# A nanobody against a MarR-type protein, side chain by side chain

A phenylalanine on one helix was the landmark of this site, its ring surrounded by the nanobody's framework. The target was an HTH MarR-type domain-containing protein from Bacillales. Every structure and binding effect here was inferred by computation, not observed in an experiment.

The target sequence: MHTAEFARLLDLIVKDYQTHMEEELAPTLTTSQLTVLELLEQQGNLKPSDLIPFLSTTPAAVTMLLDRMERGELIRRDRDENDRRNVWVSITDKGQSEVRRGIEVRNAYLSGVLNRISSHNQQLLVFLLGKISGTK

The starting nanobody: QVQLVESGGGLVQPGGSLRLSCAASGFTLYKYYNYWVRQAPGKGPEWLSHMEARNGITKYTDSVKGRFTISRDNAKNTLYLQMNSLKPDDTAVYYCVALMVGYGGRSYWGQGTQVTVSS

Predicted structure:
Amino acid sequence: MHTAEFARLLDLIVKDYQTHMEEELAPTLTTSQLTVLELLEQQGNLKPSDLIPFLSTTPAAVTMLLDRMERGELIRRDRDENDRRNVWVSITDKGQSEVRRGIEVRNAYLSGVLNRISSHNQQLLVFLLGKISGTK
Amino acid sequence: QVQLVESGGGLVQPGGSLRLSCAASGFTLYKYYNYWVRQAPGKGPEWLSHMEARNGITKYTDSVKGRFTISRDNAKNTLYLQMNSLKPDDTAVYYCVALMVGYGGRSYWGQGTQVTVSS
Repeated sequence: MHTAEFARLLDLIVKDYQTHMEEELAPTLTTSQLTVLELLEQQGNLKPSDLIPFLSTTPAAVTMLLDRMERGELIRRDRDENDRRNVWVSITDKGQSEVRRGIEVRNAYLSGVLNRISSHNQQLLVFLLGKISGTK
Repeated sequence: QVQLVESGGGLVQPGGSLRLSCAASGFTLYKYYNYWVRQAPGKGPEWLSHMEARNGITKYTDSVKGRFTISRDNAKNTLYLQMNSLKPDDTAVYYCVALMVGYGGRSYWGQGTQVTVSS
């Protein structure tokens, strides 16, 4: 049983990662904004309600986040011409540049961390994390 | 509900070919990162190949580059792995993985299909 050791190491790794990302993405991007941009690239245009499960937050918090992102020109919100109740969120050219930068920052950091262990153990680590974090 | 089902495994002689299929139901496969991972008996897992979400860009590990080809049929919601020039070292259980990145993201794993390369 290694629950306590796992909890301490997980907390340490997550805090270091989050701190690094916050520092390197600032001032033009936050980690929550990076999440939205990645989702838009992966899933295509989305409604604000589609983002709620992925951000684990409230509809009001999603609206505030999107307001900030639109002011920063990272996204655009457009009403459906045929149904004004539908609002579509899309990524802008500036948003695309920022998500690319964010992914590069993340990859550089994580590559540095993973290079502390062998390629074999990196593959094992990712496999085991997949098993405990995923659904079948 | 959500399911990934691998098929197409079996026994094949060295130098032979197999095509693995991974049929997805309950979600749209091209909206996820798609991976093939294998695990040989007594060995660690090996992440062989992936296809990026939407844009379809493919990557391969060195051990299979040139011999294996990942592809996807979006109309059938199915991922494929064409395996040519098979070697005994390719003997393993092969898994299909679909990954959605970001907070609240999910990974889906198939149950695997056995590939055995033996004379």

Numbering runs sequentially along each chain, without an antibody scheme. That phenylalanine, target Phe127, lay against the binder's Val37, Gln39, Pro45, Trp47 and Trp109. All three binding loops (CDR1, CDR2 and CDR3) converged on target Gln42 and Gln43.

## CDR3 and its neighboring loops

The first variant put phenylalanine in place of Leu99 and alanine in place of Gly102, binder CDR3 residues without lasting target contacts. It outperformed the start in silico and became the current lead. Phe99 still made no stable contact, but Ala102 nestled against target Glu38 and Leu39. Its methyl may have filled a small hollow, though neither mutation was tested alone.

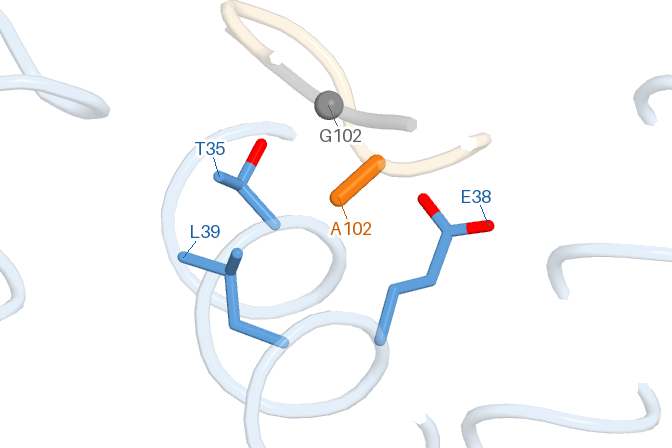
Alanine (orange) in place of Gly102 (gray), with target Thr35, Glu38 and Leu39 (blue). In every panel, a dashed line is a polar contact in that particular model; a bond that most other predictions lack is treated as absent in the text.

Next came proline in place of Gly104, which grazed target Phe54, and alanine in place of Ser107, which brushed target Gly134 and Thr135. The calculation disfavored the pair. The contacts stayed equally faint and offered no explanation.

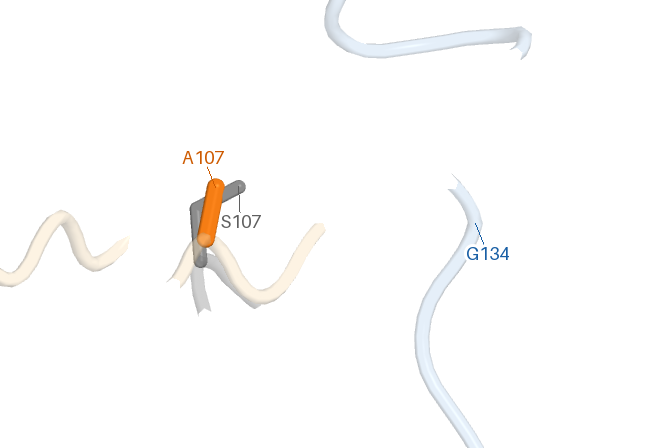
Alanine in place of Ser107, beside target Gly134.

Binder Lys31 lay against target Gln43 and hydrogen-bonded to it through its own backbone, while binder Tyr32 and Gly105 skimmed target Gln43 and Phe54, respectively. With arginine in place of Lys31, serine in place of Tyr32 and arginine in place of Gly105, the design underperformed badly in silico. No reliable binding pose emerged, leaving the cause open.

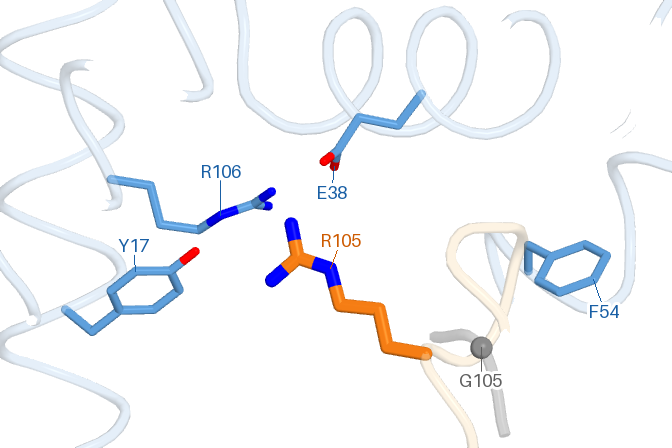
Arginine in place of Gly105, overlaid on the earlier pose near target Tyr17, Glu38 and Phe54.

Another variant had glycine in place of both Arg54 and Ala102. The CDR2 arginine had hydrogen-bonded to the backbone of target Gln42 and Gln43, and the alanine had touched target Glu38 and Leu39. This was expected to reduce affinity sharply. The pose became uncertain, perhaps because the glycines both removed contacts and loosened the loops.

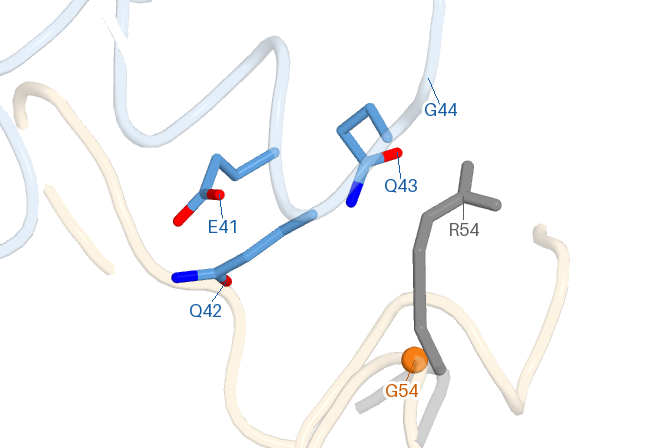
Glycine in place of Arg54, overlaid on the earlier pose near target Gln42 and Gln43.

Glutamate in place of Ala102, at that same patch, came with proline in place of Tyr108, which lightly touched target Thr135. The calculation strongly disfavored them and found no convincing pose. Target Glu38 may have repelled the new carboxylate, or proline may have distorted the loop's base.

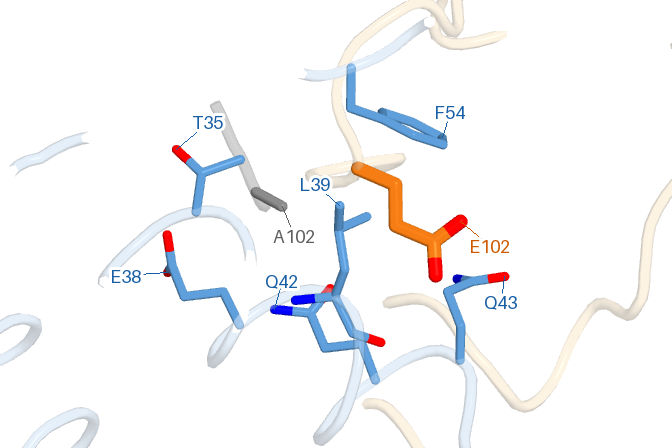
Glutamate in place of Ala102, overlaid on the earlier pose near target Glu38 and Leu39.

## The rim along target Phe54 and Thr135

Arginine in place of Gly104, at the edge of target Phe54, was tested alone. It underperformed the current lead by a wide margin in silico and could not be placed reliably. As proline there had also featured in a disfavored variant, the position may need glycine's smallness or backbone freedom.

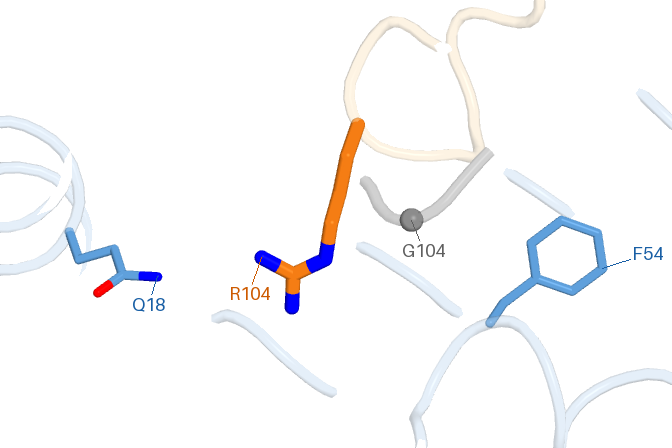
Arginine in place of Gly104, overlaid on the earlier pose near target Gln18 and Phe54.

Histidine in place of Tyr32, tyrosine in place of Arg106 and glutamine in place of Tyr108 altered binder residues that, between them, only grazed target Gln43, Ser133 and Thr135. A large reduction in affinity was predicted. With no trustworthy pose, contacts could not say why.

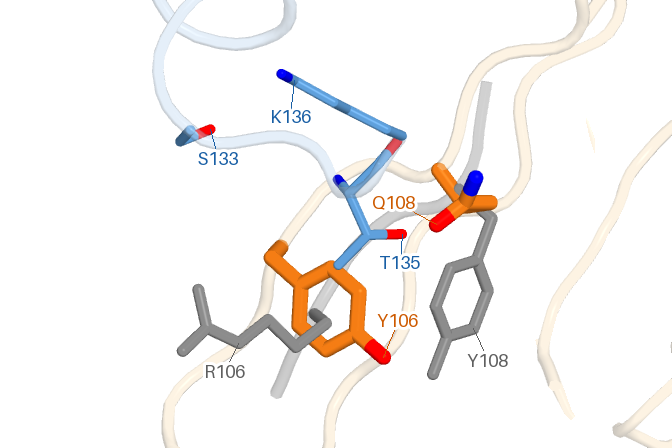
Tyrosine in place of Arg106 and glutamine in place of Tyr108, overlaid on the earlier pose near target Ser133 and Thr135.

Alanine in place of Gly105 was paired with proline in place of Tyr108, where the old residues had brushed target Phe54 and Thr135. The variant was heavily disfavored by the calculation, and its pose was unresolved. Both mutations restrict the backbone, so CDR3 may have lost a useful shape.

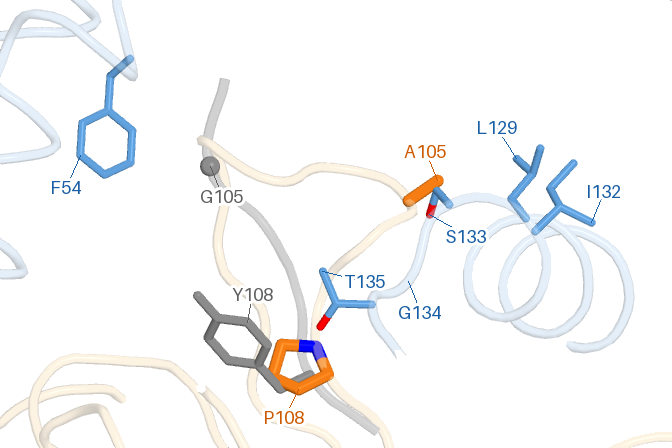
Alanine in place of Gly105 and proline in place of Tyr108, overlaid on the earlier pose near target Phe54 and Thr135.

Asparagine in place of Ser107, which skimmed target Gly134 and Thr135, left predicted affinity about the same and was not kept. The longer amide also reached target Ser133, apparently too lightly to matter.

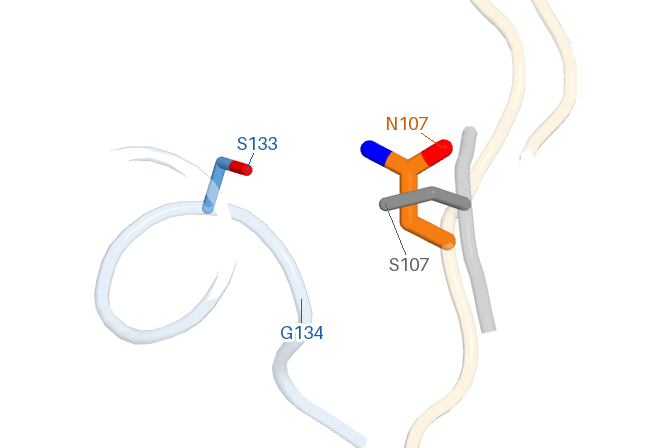
Asparagine in place of Ser107, beside target Ser133 and Gly134.

## The CDR3 tip and the target's glutamine pair

Tryptophan in place of Tyr103 replaced a residue that hydrogen-bonded to target Gln18. The mutation was expected to enhance affinity and joined the current lead. The indole rested against target Val14, Tyr17 and Gln18, suggesting that broader packing outweighed the lost bond.

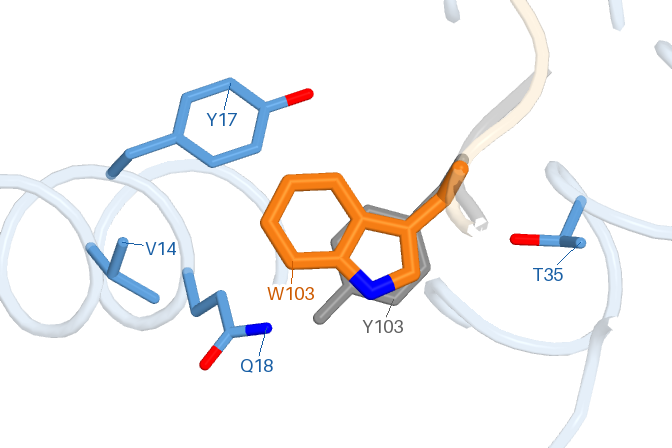
Tryptophan in place of Tyr103, with target Val14, Tyr17 and Gln18.

Arginine in place of Lys31, whose backbone now bonded to target Gln42 and Gln43, came with asparagine in place of Ser107, still loosely beside target Gly134 and Thr135. Together they underperformed in silico. Arg31 added a hydrogen bond to Gln43 and Asn107 stayed loose, but binder Arg54 and Val101 lost their bonds to Gln42, plausibly a poor trade.

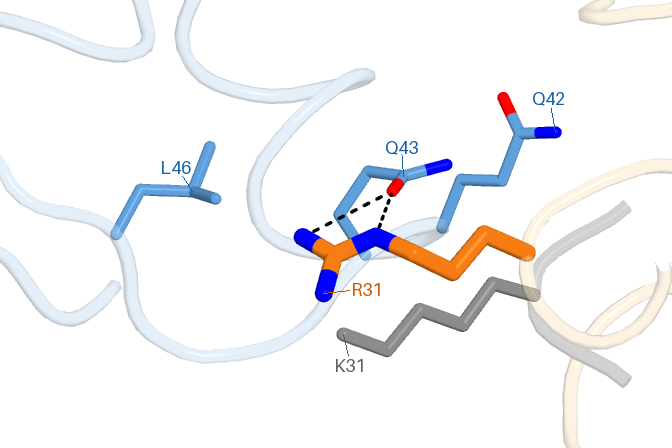
Arginine in place of Lys31, with target Gln42 and Gln43.

The next variant carried leucine in place of Met100, proline in place of Arg106 and asparagine in place of Ser107. The methionine had leaned on target Gln43 and Phe54, while the other two had little or no contact. Favored by the calculation, this became the current lead.

Leu100 additionally reached target Leu39 and Gln42, Pro106 grazed target Phe54, and Asn107 hydrogen-bonded to target Ser133 and, backbone to backbone, Thr135. Binder Lys31 lost its bond to Gln42, and binder Gln39 its contact with Phe127. Asparagine had made no such bonds before, so its new companions may have repositioned the loop.

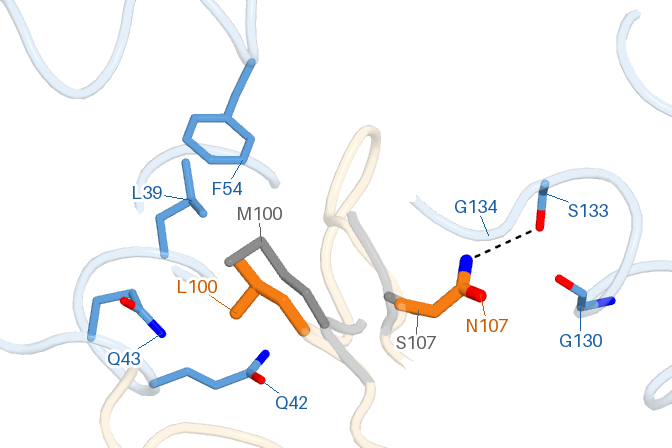
Leucine in place of Met100 and asparagine in place of Ser107, with target Leu39, Gln42, Phe54 and Ser133.

Methionine in place of Leu100, in that cluster around target Leu39, was then combined with arginine in place of both Lys31, bonded to target Gln43, and Gly104, near target Phe54. Affinity was expected to fall steeply. Arg31 kept the lysine's contacts and Arg104 bonded to target Ser56, but Met100 lost Leu39 and Gln42, and binder Arg54 lost its Gln42 bond. Poorer packing and the missing glycine may both have contributed.

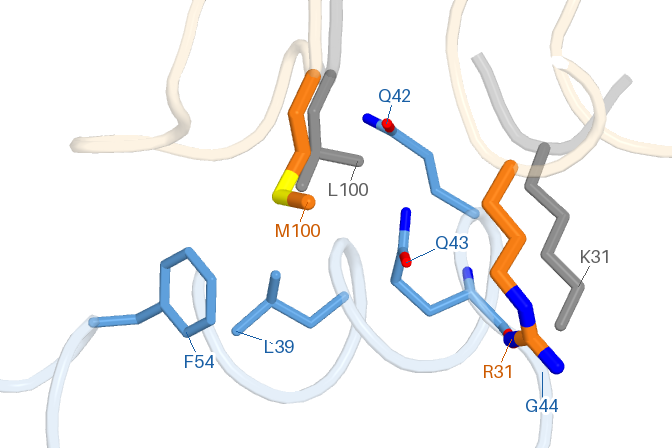
Methionine in place of Leu100 and arginine in place of Lys31, with target Leu39, Gln42, Gln43 and Phe54.

## CDR3 along the target's Thr35 helix

Leucine in place of Val101, whose backbone bonded to target Gln42, accompanied serine in place of Asn107, the partner of target Ser133 and Thr135. The calculation strongly disfavored this variant. Leu101 pressed against target Leu39 and Gln42, but both positions lost their hydrogen bonds, a likely source of the penalty.

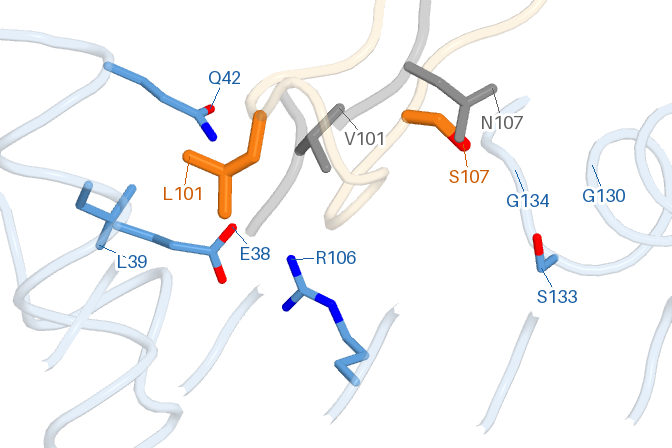
Serine in place of Asn107 and leucine in place of Val101, with target Leu39, Gln42 and Ser133.

Leucine in place of Val101 was also tried with glutamine in place of Trp103, which by then rested on target Tyr17. This pair outperformed the current lead in silico and was carried forward. Leu101 retained the backbone bond to target Gln42 and Gln103 settled against target Thr35, although binder Tyr95 left target Phe127. These contacts did not clearly explain the gain.

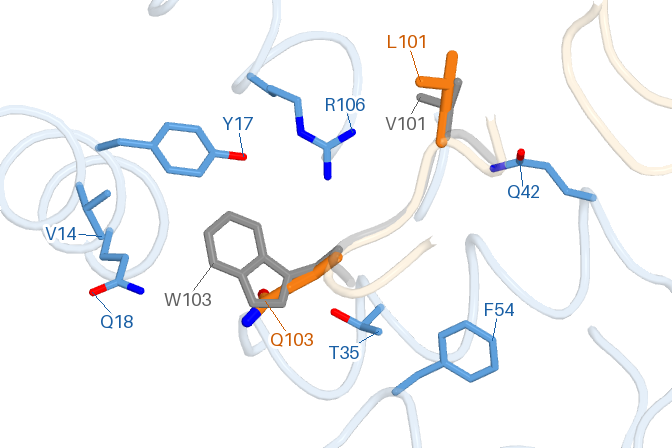
Glutamine in place of Trp103 and leucine in place of Val101, with target Tyr17, Thr35 and Gln42.

Arginine in place of Lys31, serine in place of Leu101 and alanine in place of Asn107 changed the hydrogen-bond partners of target Gln43, Gln42 and Ser133, respectively. They were expected to reduce affinity greatly, and no dependable pose was found. Alanine's inability to form a side-chain hydrogen bond was one possible cause.

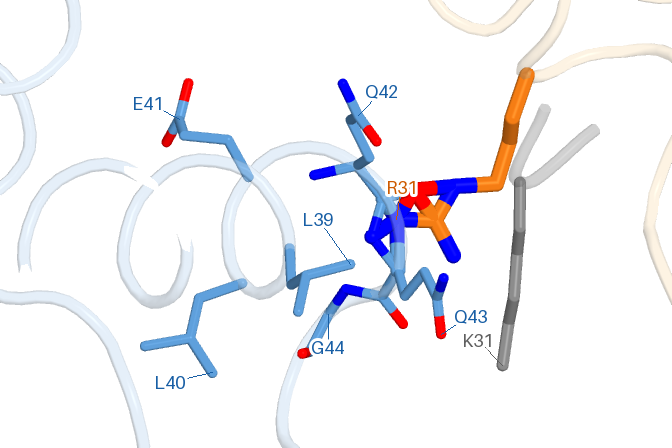
Arginine in place of Lys31, near target Gln42, Gln43 and Gly44.

Glycine in place of both Ala102 and Gln103 changed residues lying on target Glu38, Leu39 and Thr35. In silico, the variant underperformed severely, with no settled pose. Lost packing and a floppier loop were plausible reasons.

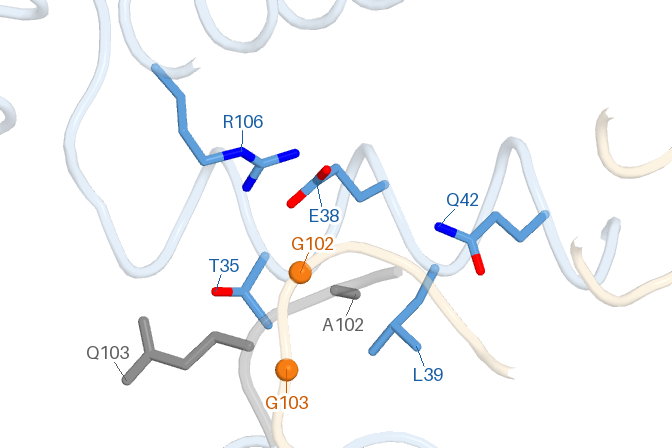
Glycine in place of Ala102 and Gln103, with target Thr35, Glu38 and Leu39.

Arginine in place of Tyr32, which grazed target Gln43, came with tyrosine in place of Leu101, backbone-bonded to target Gln42. The pair was strongly disfavored by the calculation and gave no credible pose. The new ring may have crowded the helix, or Tyr32 may have supported the binder's loops.

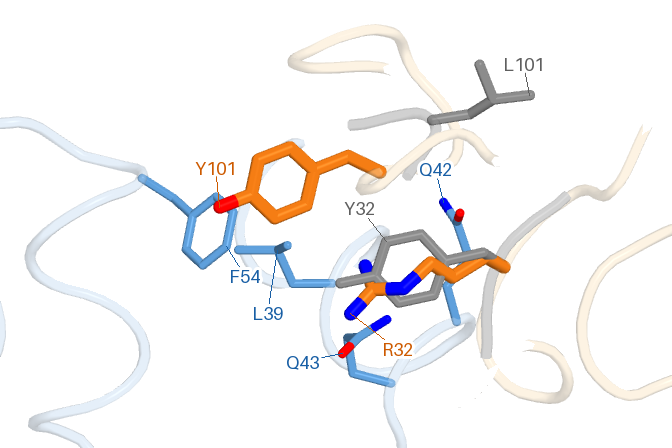
Tyrosine in place of Leu101 and arginine in place of Tyr32, overlaid on the earlier pose near target Gln42 and Gln43.

## The whole interface

The best design carried Phe99, Leu100, Leu101, Ala102, Gln103, Pro106 and Asn107. It far outperformed the start in silico, with a confidently predicted interface.

Its sequence: QVQLVESGGGLVQPGGSLRLSCAASGFTLYKYYNYWVRQAPGKGPEWLSHMEARNGITKYTDSVKGRFTISRDNAKNTLYLQMNSLKPDDTAVYYCVAFLLAQGGPNYWGQGTQVTVSS

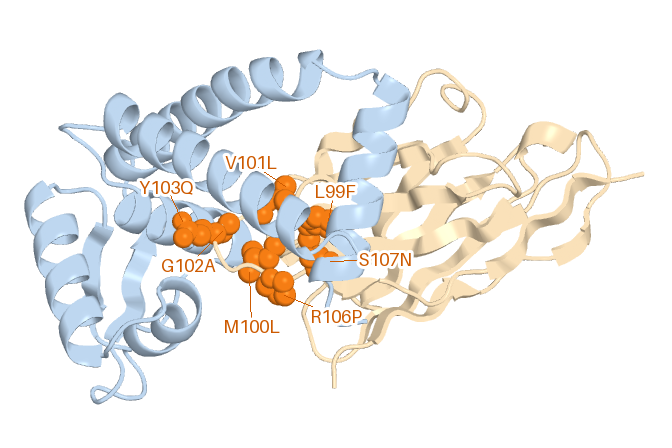
The final complex, with the target pale blue, the binder pale orange and the changed side chains as orange spheres.

The predictions favored a binder that held three areas together. Target Phe127 sat in a largely hydrophobic framework cradle, including binder Trp47 and Trp109, which was never mutated. Target Gln42 and Gln43 hydrogen-bonded with binder Lys31, Arg54 and the backbone of residue 101, while branched Leu100 and small Ala102 covered the adjoining helix. Target Ser133 engaged the amide of binder Asn107, a bond that appeared only once Leu100 and Pro106 arrived.

At binder position 103, tryptophan was favored over tyrosine, but glutamine alongside Leu101 showed that a ring was not required. The calculations argued most directly against arginine at 104. Variants that put glycine at 54, 102 or 103, put arginine at 31, or replaced Tyr32, Gly105 or Tyr108 were also disfavored, though always with several mutations at once. Overall, the predictions favored snug CDR3 packing that preserved the hydrogen bonds from Arg54 and residue 101 to target Gln42.